Designing a nanobody against a clan AA aspartic protease

Target, a clan AA aspartic protease: MASPTTVVTPVYPYLEVEFTIGAFRSPTVLAYIDTGFDGYLIVPAAQTAILGPPQFSAPWELGDGSVVQAQEYRGSVYVSGLAVTIPARITLLGDEYLLGRGIVDRLRVTFDHGQRLLVEP

Starting nanobody, numbered sequentially along its chain: EVQLLESGGGLVQPGGSLRLSCAASGRIDSSWNRAWFRQAPGKERELVSEIKSSGKTVYADSVKGRFTISRDNSKNTLYLQMNSLKPEDTAVYYCNAEKISYDEMDDYWGQGTLVTVSS

All structures here are computed, and each effect is inferred by comparing predicted interfaces rather than measured.

Trial 1. Four substitutions in the binder's CDR3, Ile100Phe, Ser101Gly, Asp103Ile and Met105Glu, are together predicted to stabilize the complex. The starting design has no reliable placement, but now Phe100 lies against the target's Asp38, Gly39, Tyr40, Arg101 and Gly102, and the Gly101 backbone hydrogen-bonds to target Tyr40 and Arg106. Ile103 rests on the target's Tyr40, Pro87, Ala88 and Arg89, with a backbone hydrogen bond to Arg74, while Glu105 has no consistent partner. Added nonpolar contact plausibly helps, though no one substitution can take the credit. All four are carried forward.

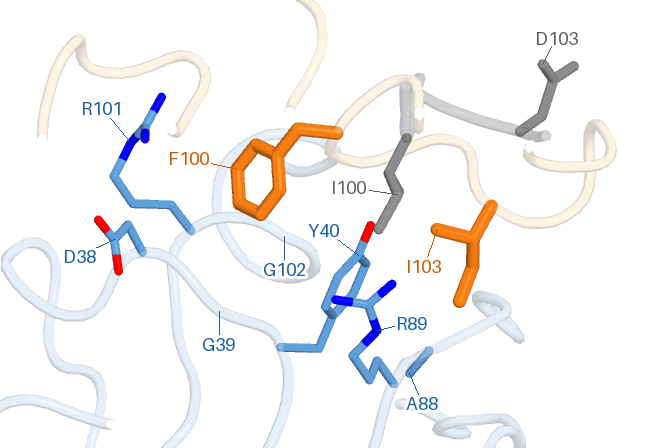
Ile100Phe and Asp103Ile near target Asp38, Tyr40 and Arg89, with the designs superimposed, old side chains gray, new ones orange and target residues blue. Here and below, any dashes link polar atoms that lie close in one sampled model; the description keeps to bonds found in a majority of the models.

Trial 2. Lys99Tyr with Ile103Val, both in CDR3, is predicted to destabilize the complex severely. Lys99 only grazes target Tyr40 in the best design so far, whereas Ile103 covers the patch around Pro87. The variant cannot be placed reliably, perhaps because valine covers less or the new ring is hard to accommodate.

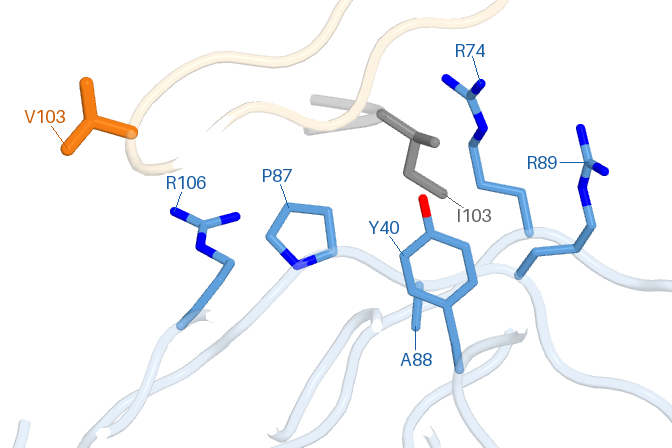
Ile103Val, overlaid beside target Tyr40, Pro87 and Arg89.

Trial 3. Combining Phe100Ile and Tyr102Asp greatly destabilizes the predicted complex, leaving no dependable pose. The binder gives up two rings, one against the target's Asp38–Tyr40 loop and one against Arg106. Aspartate could in principle pair with that arginine, but there is no sign that it compensates.

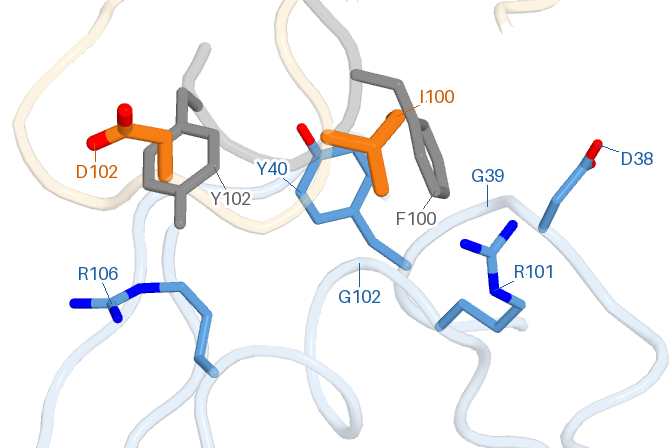
Phe100Ile and Tyr102Asp with target Asp38, Tyr40 and Arg106.

Trial 4. Lys52Trp in CDR2 and Phe100Gln in CDR3 are predicted to be strongly destabilizing, and the binding mode becomes uncertain. Both original side chains lie against target Asp38. Tryptophan removes a positive charge beside that acid and glutamine lacks phenylalanine's flat nonpolar face, so either could be responsible.

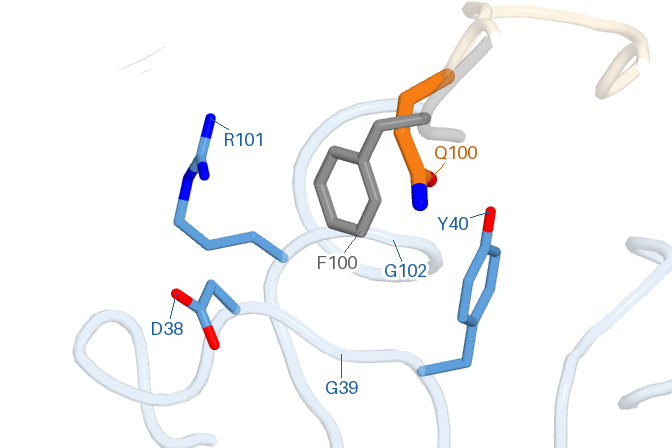
Phe100Gln, overlaid beside target Asp38, Tyr40 and Arg101.

Trial 5. Phe100Tyr alone is predicted to destabilize the complex sharply. One added hydroxyl is enough to lose a well-defined pose. The binder's phenylalanine sits between the target's Asp38–Tyr40 loop and the helix bearing Arg101 and Gly102, and I suspect that this site offers the hydroxyl neither room nor a partner.

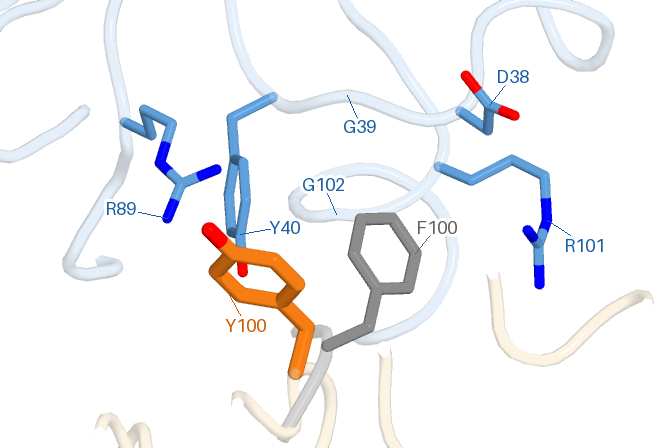
Phe100Tyr, overlaid beside target Gly39, Tyr40 and Gly102.

Trial 6. The CDR2 substitutions Ser54Ile, Lys56Tyr and Val58Trp, together with Ile103Asp, bring a large predicted destabilization. Beforehand, Ser54 brushes target Asp38, Lys56 forms a salt bridge with it, and Val58 rests on target Pro59. The variant, which has no credible pose, removes that positive charge, adds bulk and puts an acid on the largely nonpolar Pro87 patch. These effects cannot be separated.

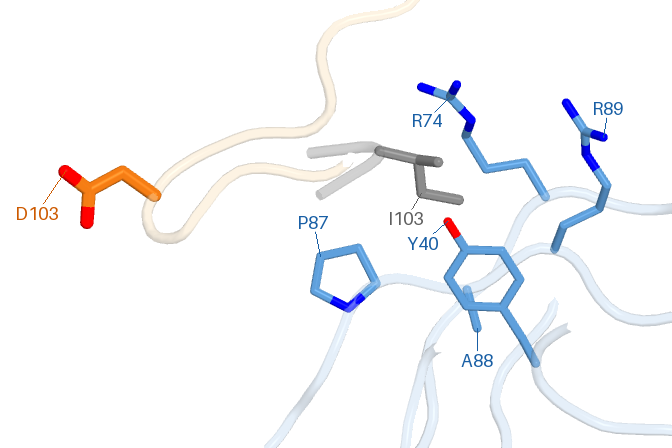
Ile103Asp, overlaid beside target Arg74, Pro87 and Arg89.

Trial 7. Phe100Ile, Gly101Ser, Tyr102Asp and Ile103Val are jointly predicted to destabilize the complex heavily. This stretch of CDR3 supplies packing from target Tyr40 to Arg106 and Pro87, along with several backbone hydrogen bonds. Shrinking three side chains and restricting the backbone at the glycine probably disturbs both, and no settled pose remains.

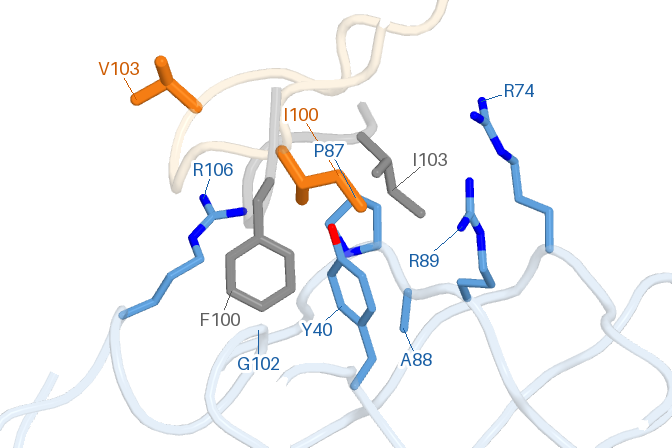
Phe100Ile and Ile103Val, overlaid beside target Tyr40, Pro87 and Gly102.

Trial 8. Tyr59Leu, in CDR2, is predicted to stabilize the complex. Tyrosine and leucine alike make only glancing contact with the target's Pro59 and Val67, so the contacts do not explain the gain. Leu59 joins the best design so far.

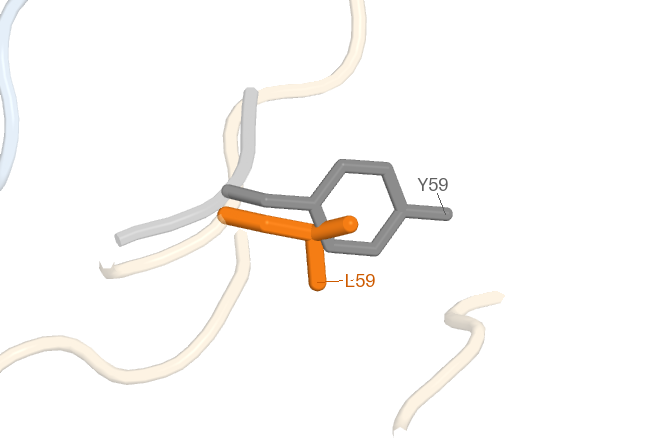
Tyr59Leu, with no target residue close enough to be drawn.

Trial 9. With Ser53Thr in CDR2 and Asp106Tyr in CDR3, the predicted complex is much less stable and its arrangement is unresolved. Ser53 only just reaches target Arg101, but the binder's Asp106 forms a salt bridge with target Arg74. Losing that charge pair is the more obvious explanation, although threonine may contribute.

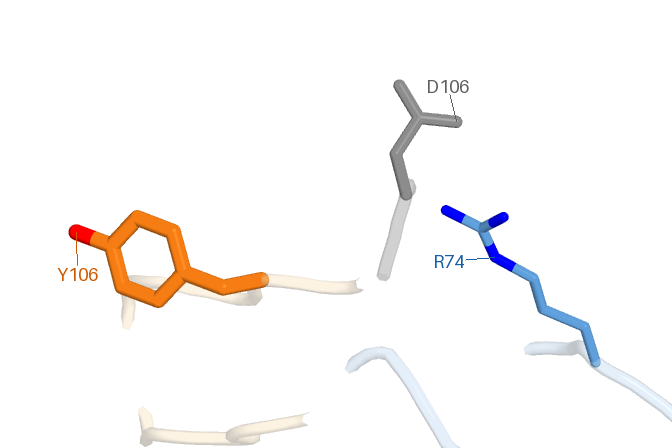
Asp106Tyr, overlaid beside target Arg74.

Trial 10. Tyr102Gln on its own is predicted to destabilize the complex greatly, with no trustworthy pose. The binder's tyrosine lies against target Arg106, and aromatic rings make good partners for arginine. In this design, the loop may depend on support that glutamine cannot give.

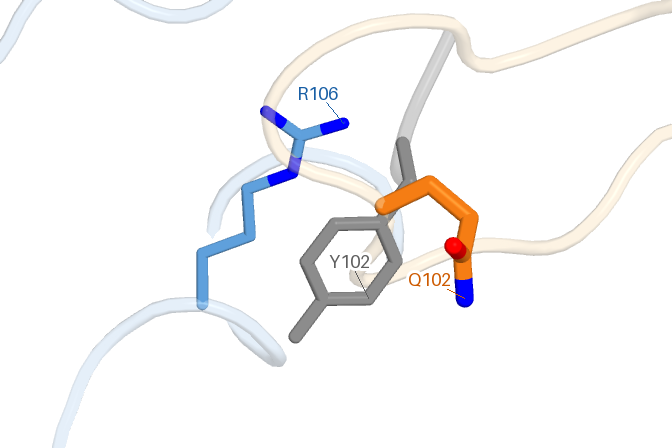
Tyr102Gln beside target Arg106.

Trial 11. Thr57Ile in CDR2 and Lys99Arg in CDR3 stabilize the predicted complex. Position 57 has no lasting target contact either way, and arginine skims target Tyr40 just as lysine does. Elsewhere, the binder's Asn96 gains a hydrogen bond to target Arg89, while Val58 loses its packing on target Pro59. The benefit therefore looks indirect, and both substitutions are kept.

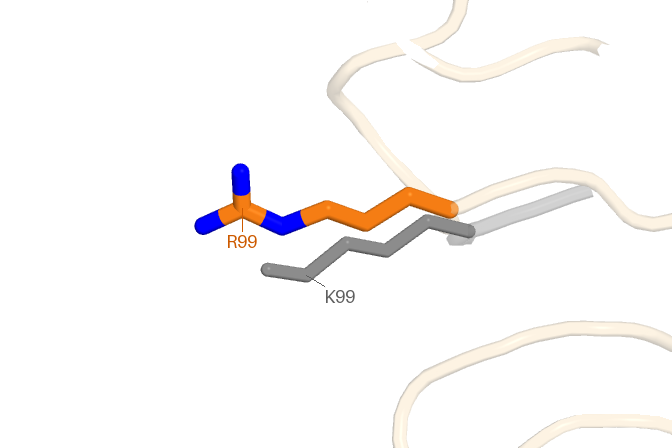
Lys99Arg, with no target residue near enough to show.

Trial 12. Glu98Trp and Phe100Asn, both in CDR3, are predicted to destabilize the complex. Trp98 lies against target Tyr40 and Arg89, but lacks glutamate's hydrogen bond to the first and salt bridge to the second. Asn100 hydrogen-bonds to Tyr40 and touches Gly102, covering less of the target than phenylalanine does. The binder's Trp109 gains contact with target Gln55, but Lys56 loses its salt bridge to Asp38, and Gly101 and Ile103 each lose a backbone hydrogen bond. The pose survives, but the new contacts apparently fail to repay these losses.

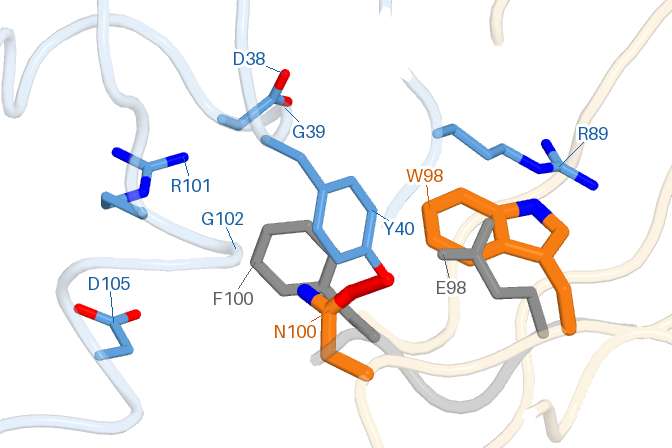
Phe100Asn and Glu98Trp with target Tyr40, Arg89 and Gly102.

Trial 13. Phe100Ile and Ile103Asp, which restore two starting residues, are predicted to be highly destabilizing. They remove the ring beside target Tyr40 and the nonpolar side chain now lying on target Arg74, Pro87, Ala88 and Arg89. The pose becomes indeterminate, suggesting that at least one of these contacts matters to this design.

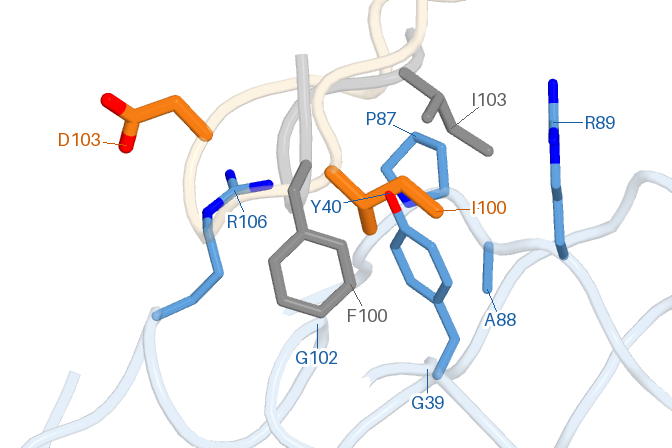
Phe100Ile and Ile103Asp, overlaid beside target Tyr40, Pro87 and Arg89.

Trial 14. Arg34Ala in CDR1, paired with Tyr102Gln, is predicted to stabilize the complex substantially. Position 34 makes no steady target contact before or after, and Gln102 trades the ring's packing on target Arg106 for a backbone hydrogen bond to it. The binder's Lys52 now hydrogen-bonds to the backbone of target Asp38, Ser53 hydrogen-bonds to Arg101, and Glu105 forms a salt bridge with Arg74, while Gly101 and Ile103 lose their backbone hydrogen bonds. Since Tyr102Gln alone was destabilizing, context evidently matters. Removing Arg34 may let CDR3 resettle, but positions 57, 59 and 99 also differ from that trial. Both substitutions are carried forward.

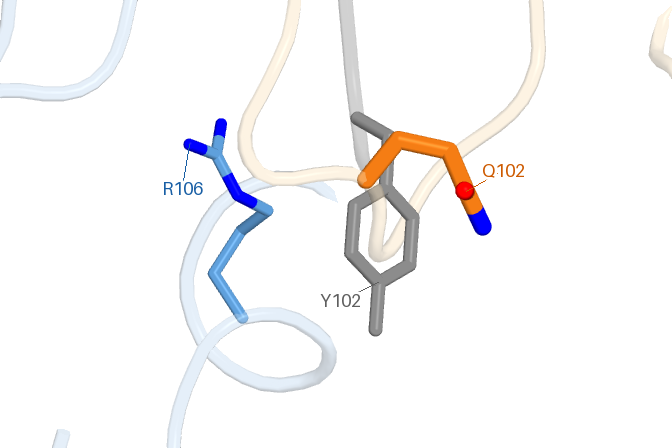
Tyr102Gln beside target Arg106, with the designs superimposed.

Trial 15. A large predicted destabilization follows Gly101Glu and Ile103Leu, with no convincing pose. In the best design so far, Gly101 just touches target Asp105 and Arg106, and Ile103 now only brushes Arg106. Such light contacts explain little, but glutamate could be repelled by Asp105 or disfavor a turn that glycine allows.

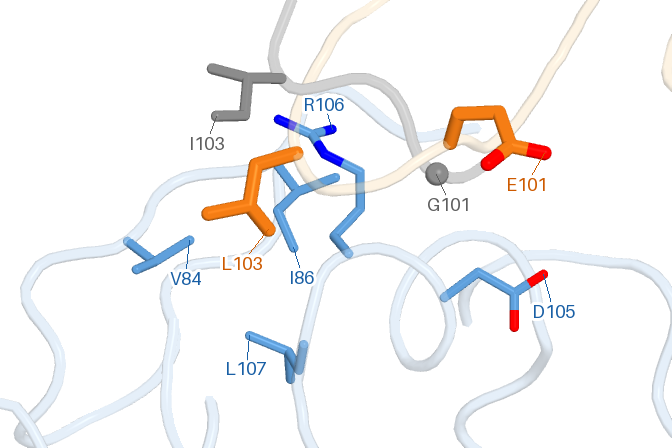
Ile103Leu and Gly101Glu, overlaid beside target Asp105 and Arg106.

Trial 16. Ser53Gly in CDR2, with Asn96Asp, Ile103Phe and Glu104His in CDR3, is predicted to destabilize the complex markedly. Ser53 and Asn96 hydrogen-bond to target Arg101 and Arg89 respectively, while the other two positions make little or no contact. Glycine removes the serine hydroxyl, and although aspartate might suit Arg89, the variant has no reliable placement in which to judge it.

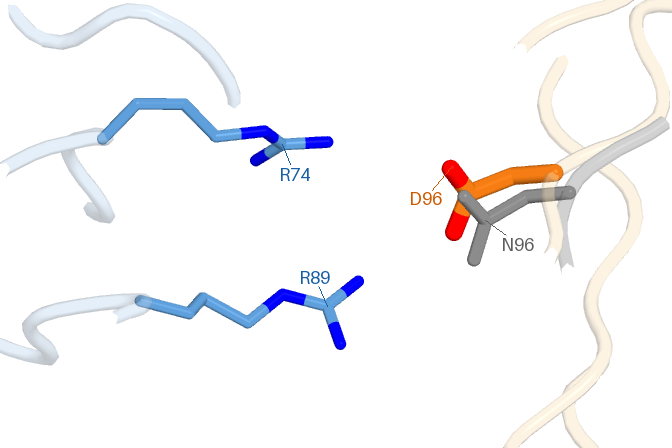
Asn96Asp with target Arg74 and Arg89.

Trial 17. Asn96Phe and Ile103Phe strongly destabilize the predicted complex. Phe96 only grazes target Arg89, to which asparagine hydrogen-bonds, and Phe103 touches Arg106 as lightly as isoleucine does. The binder's Glu50 gains a salt bridge to Arg89 and Asp107 packs against Arg74, but Lys52 comes near the like-charged Arg89. Its bond to Asp38 disappears, as do that of Ser53 to Arg101 and the packing of Arg45 on target Phe56. The binder seems to shift into a poorer fit.

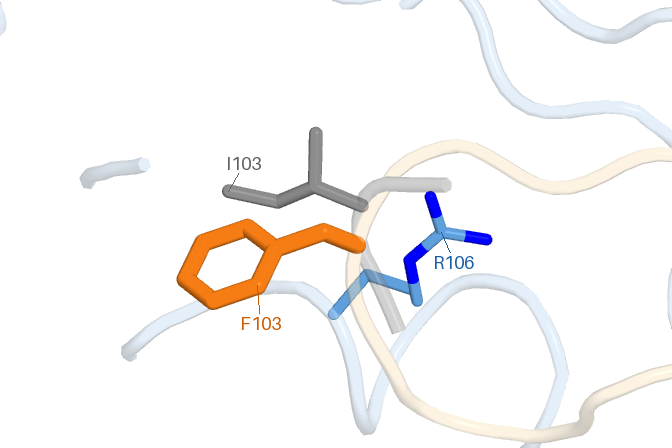
Ile103Phe beside target Arg106.

Trial 18. Ile103Glu with Glu105Ile is predicted to destabilize the complex severely, leaving the pose undefined. The binder's Glu105 pairs with target Arg74 and rests on Pro87, whereas Ile103 merely skims Arg106. The exchange preserves net charge, which suggests that the placement of the acidic and nonpolar side chains is what counts.

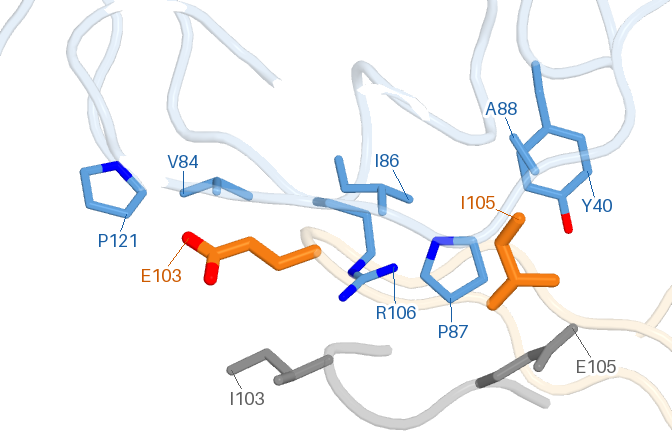
Glu105Ile and Ile103Glu, overlaid beside target Tyr40, Pro87 and Arg106.

The best design overall comes from trial 14, and its predicted complex is confidently placed and far more stable than that of the start: EVQLLESGGGLVQPGGSLRLSCAASGRIDSSWNAAWFRQAPGKERELVSEIKSSGKIVLADSVKGRFTISRDNSKNTLYLQMNSLKPEDTAVYYCNAERFGQIEEDDYWGQGTLVTVSS

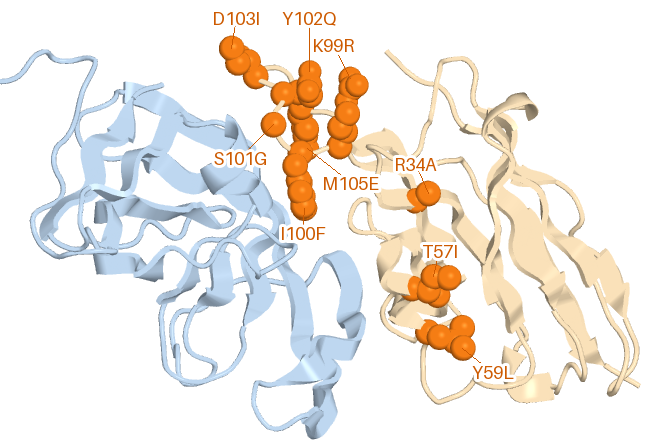
The whole final complex, with the target pale blue, the binder pale orange and side chains that differ from the start as orange spheres.

Against this target, the predictions favor phenylalanine at binder position 100, between the target's Asp38–Tyr40 loop and the helix at Arg101 and Gly102. Around it they favor polar partners for the target's arginines: Asn96, Glu98 and Asp107 for Arg89, Glu105 for Arg74, and the Gln102 backbone for Arg106. In CDR2, Lys52 and Ser54 hydrogen-bond to target Asp38, and Ser53 to Arg101.

The framework supplies a second contact surface, though no trial alters it. The binder's Phe37, Arg45 and Trp109 pack against target Phe56, the backbones of Arg45 and Leu47 pair with target Ser57, and Glu44 hydrogen-bonds to Ser57 and Gln71. Leu47 and the CDR2 residue Val58 give nonpolar cover to target Pro59.

The predictions also favor keeping the binder's Gly101 and Ile103, though neither is tested alone, along with Ala34, Ile57, Leu59 and Arg99, whose contacts explain little. They argue against even a hydroxyl on Phe100, against adopting Gln102 without its accompanying changes, and, from combined substitutions only, against replacing the polar partners of Arg74 and Arg89 with hydrophobic side chains.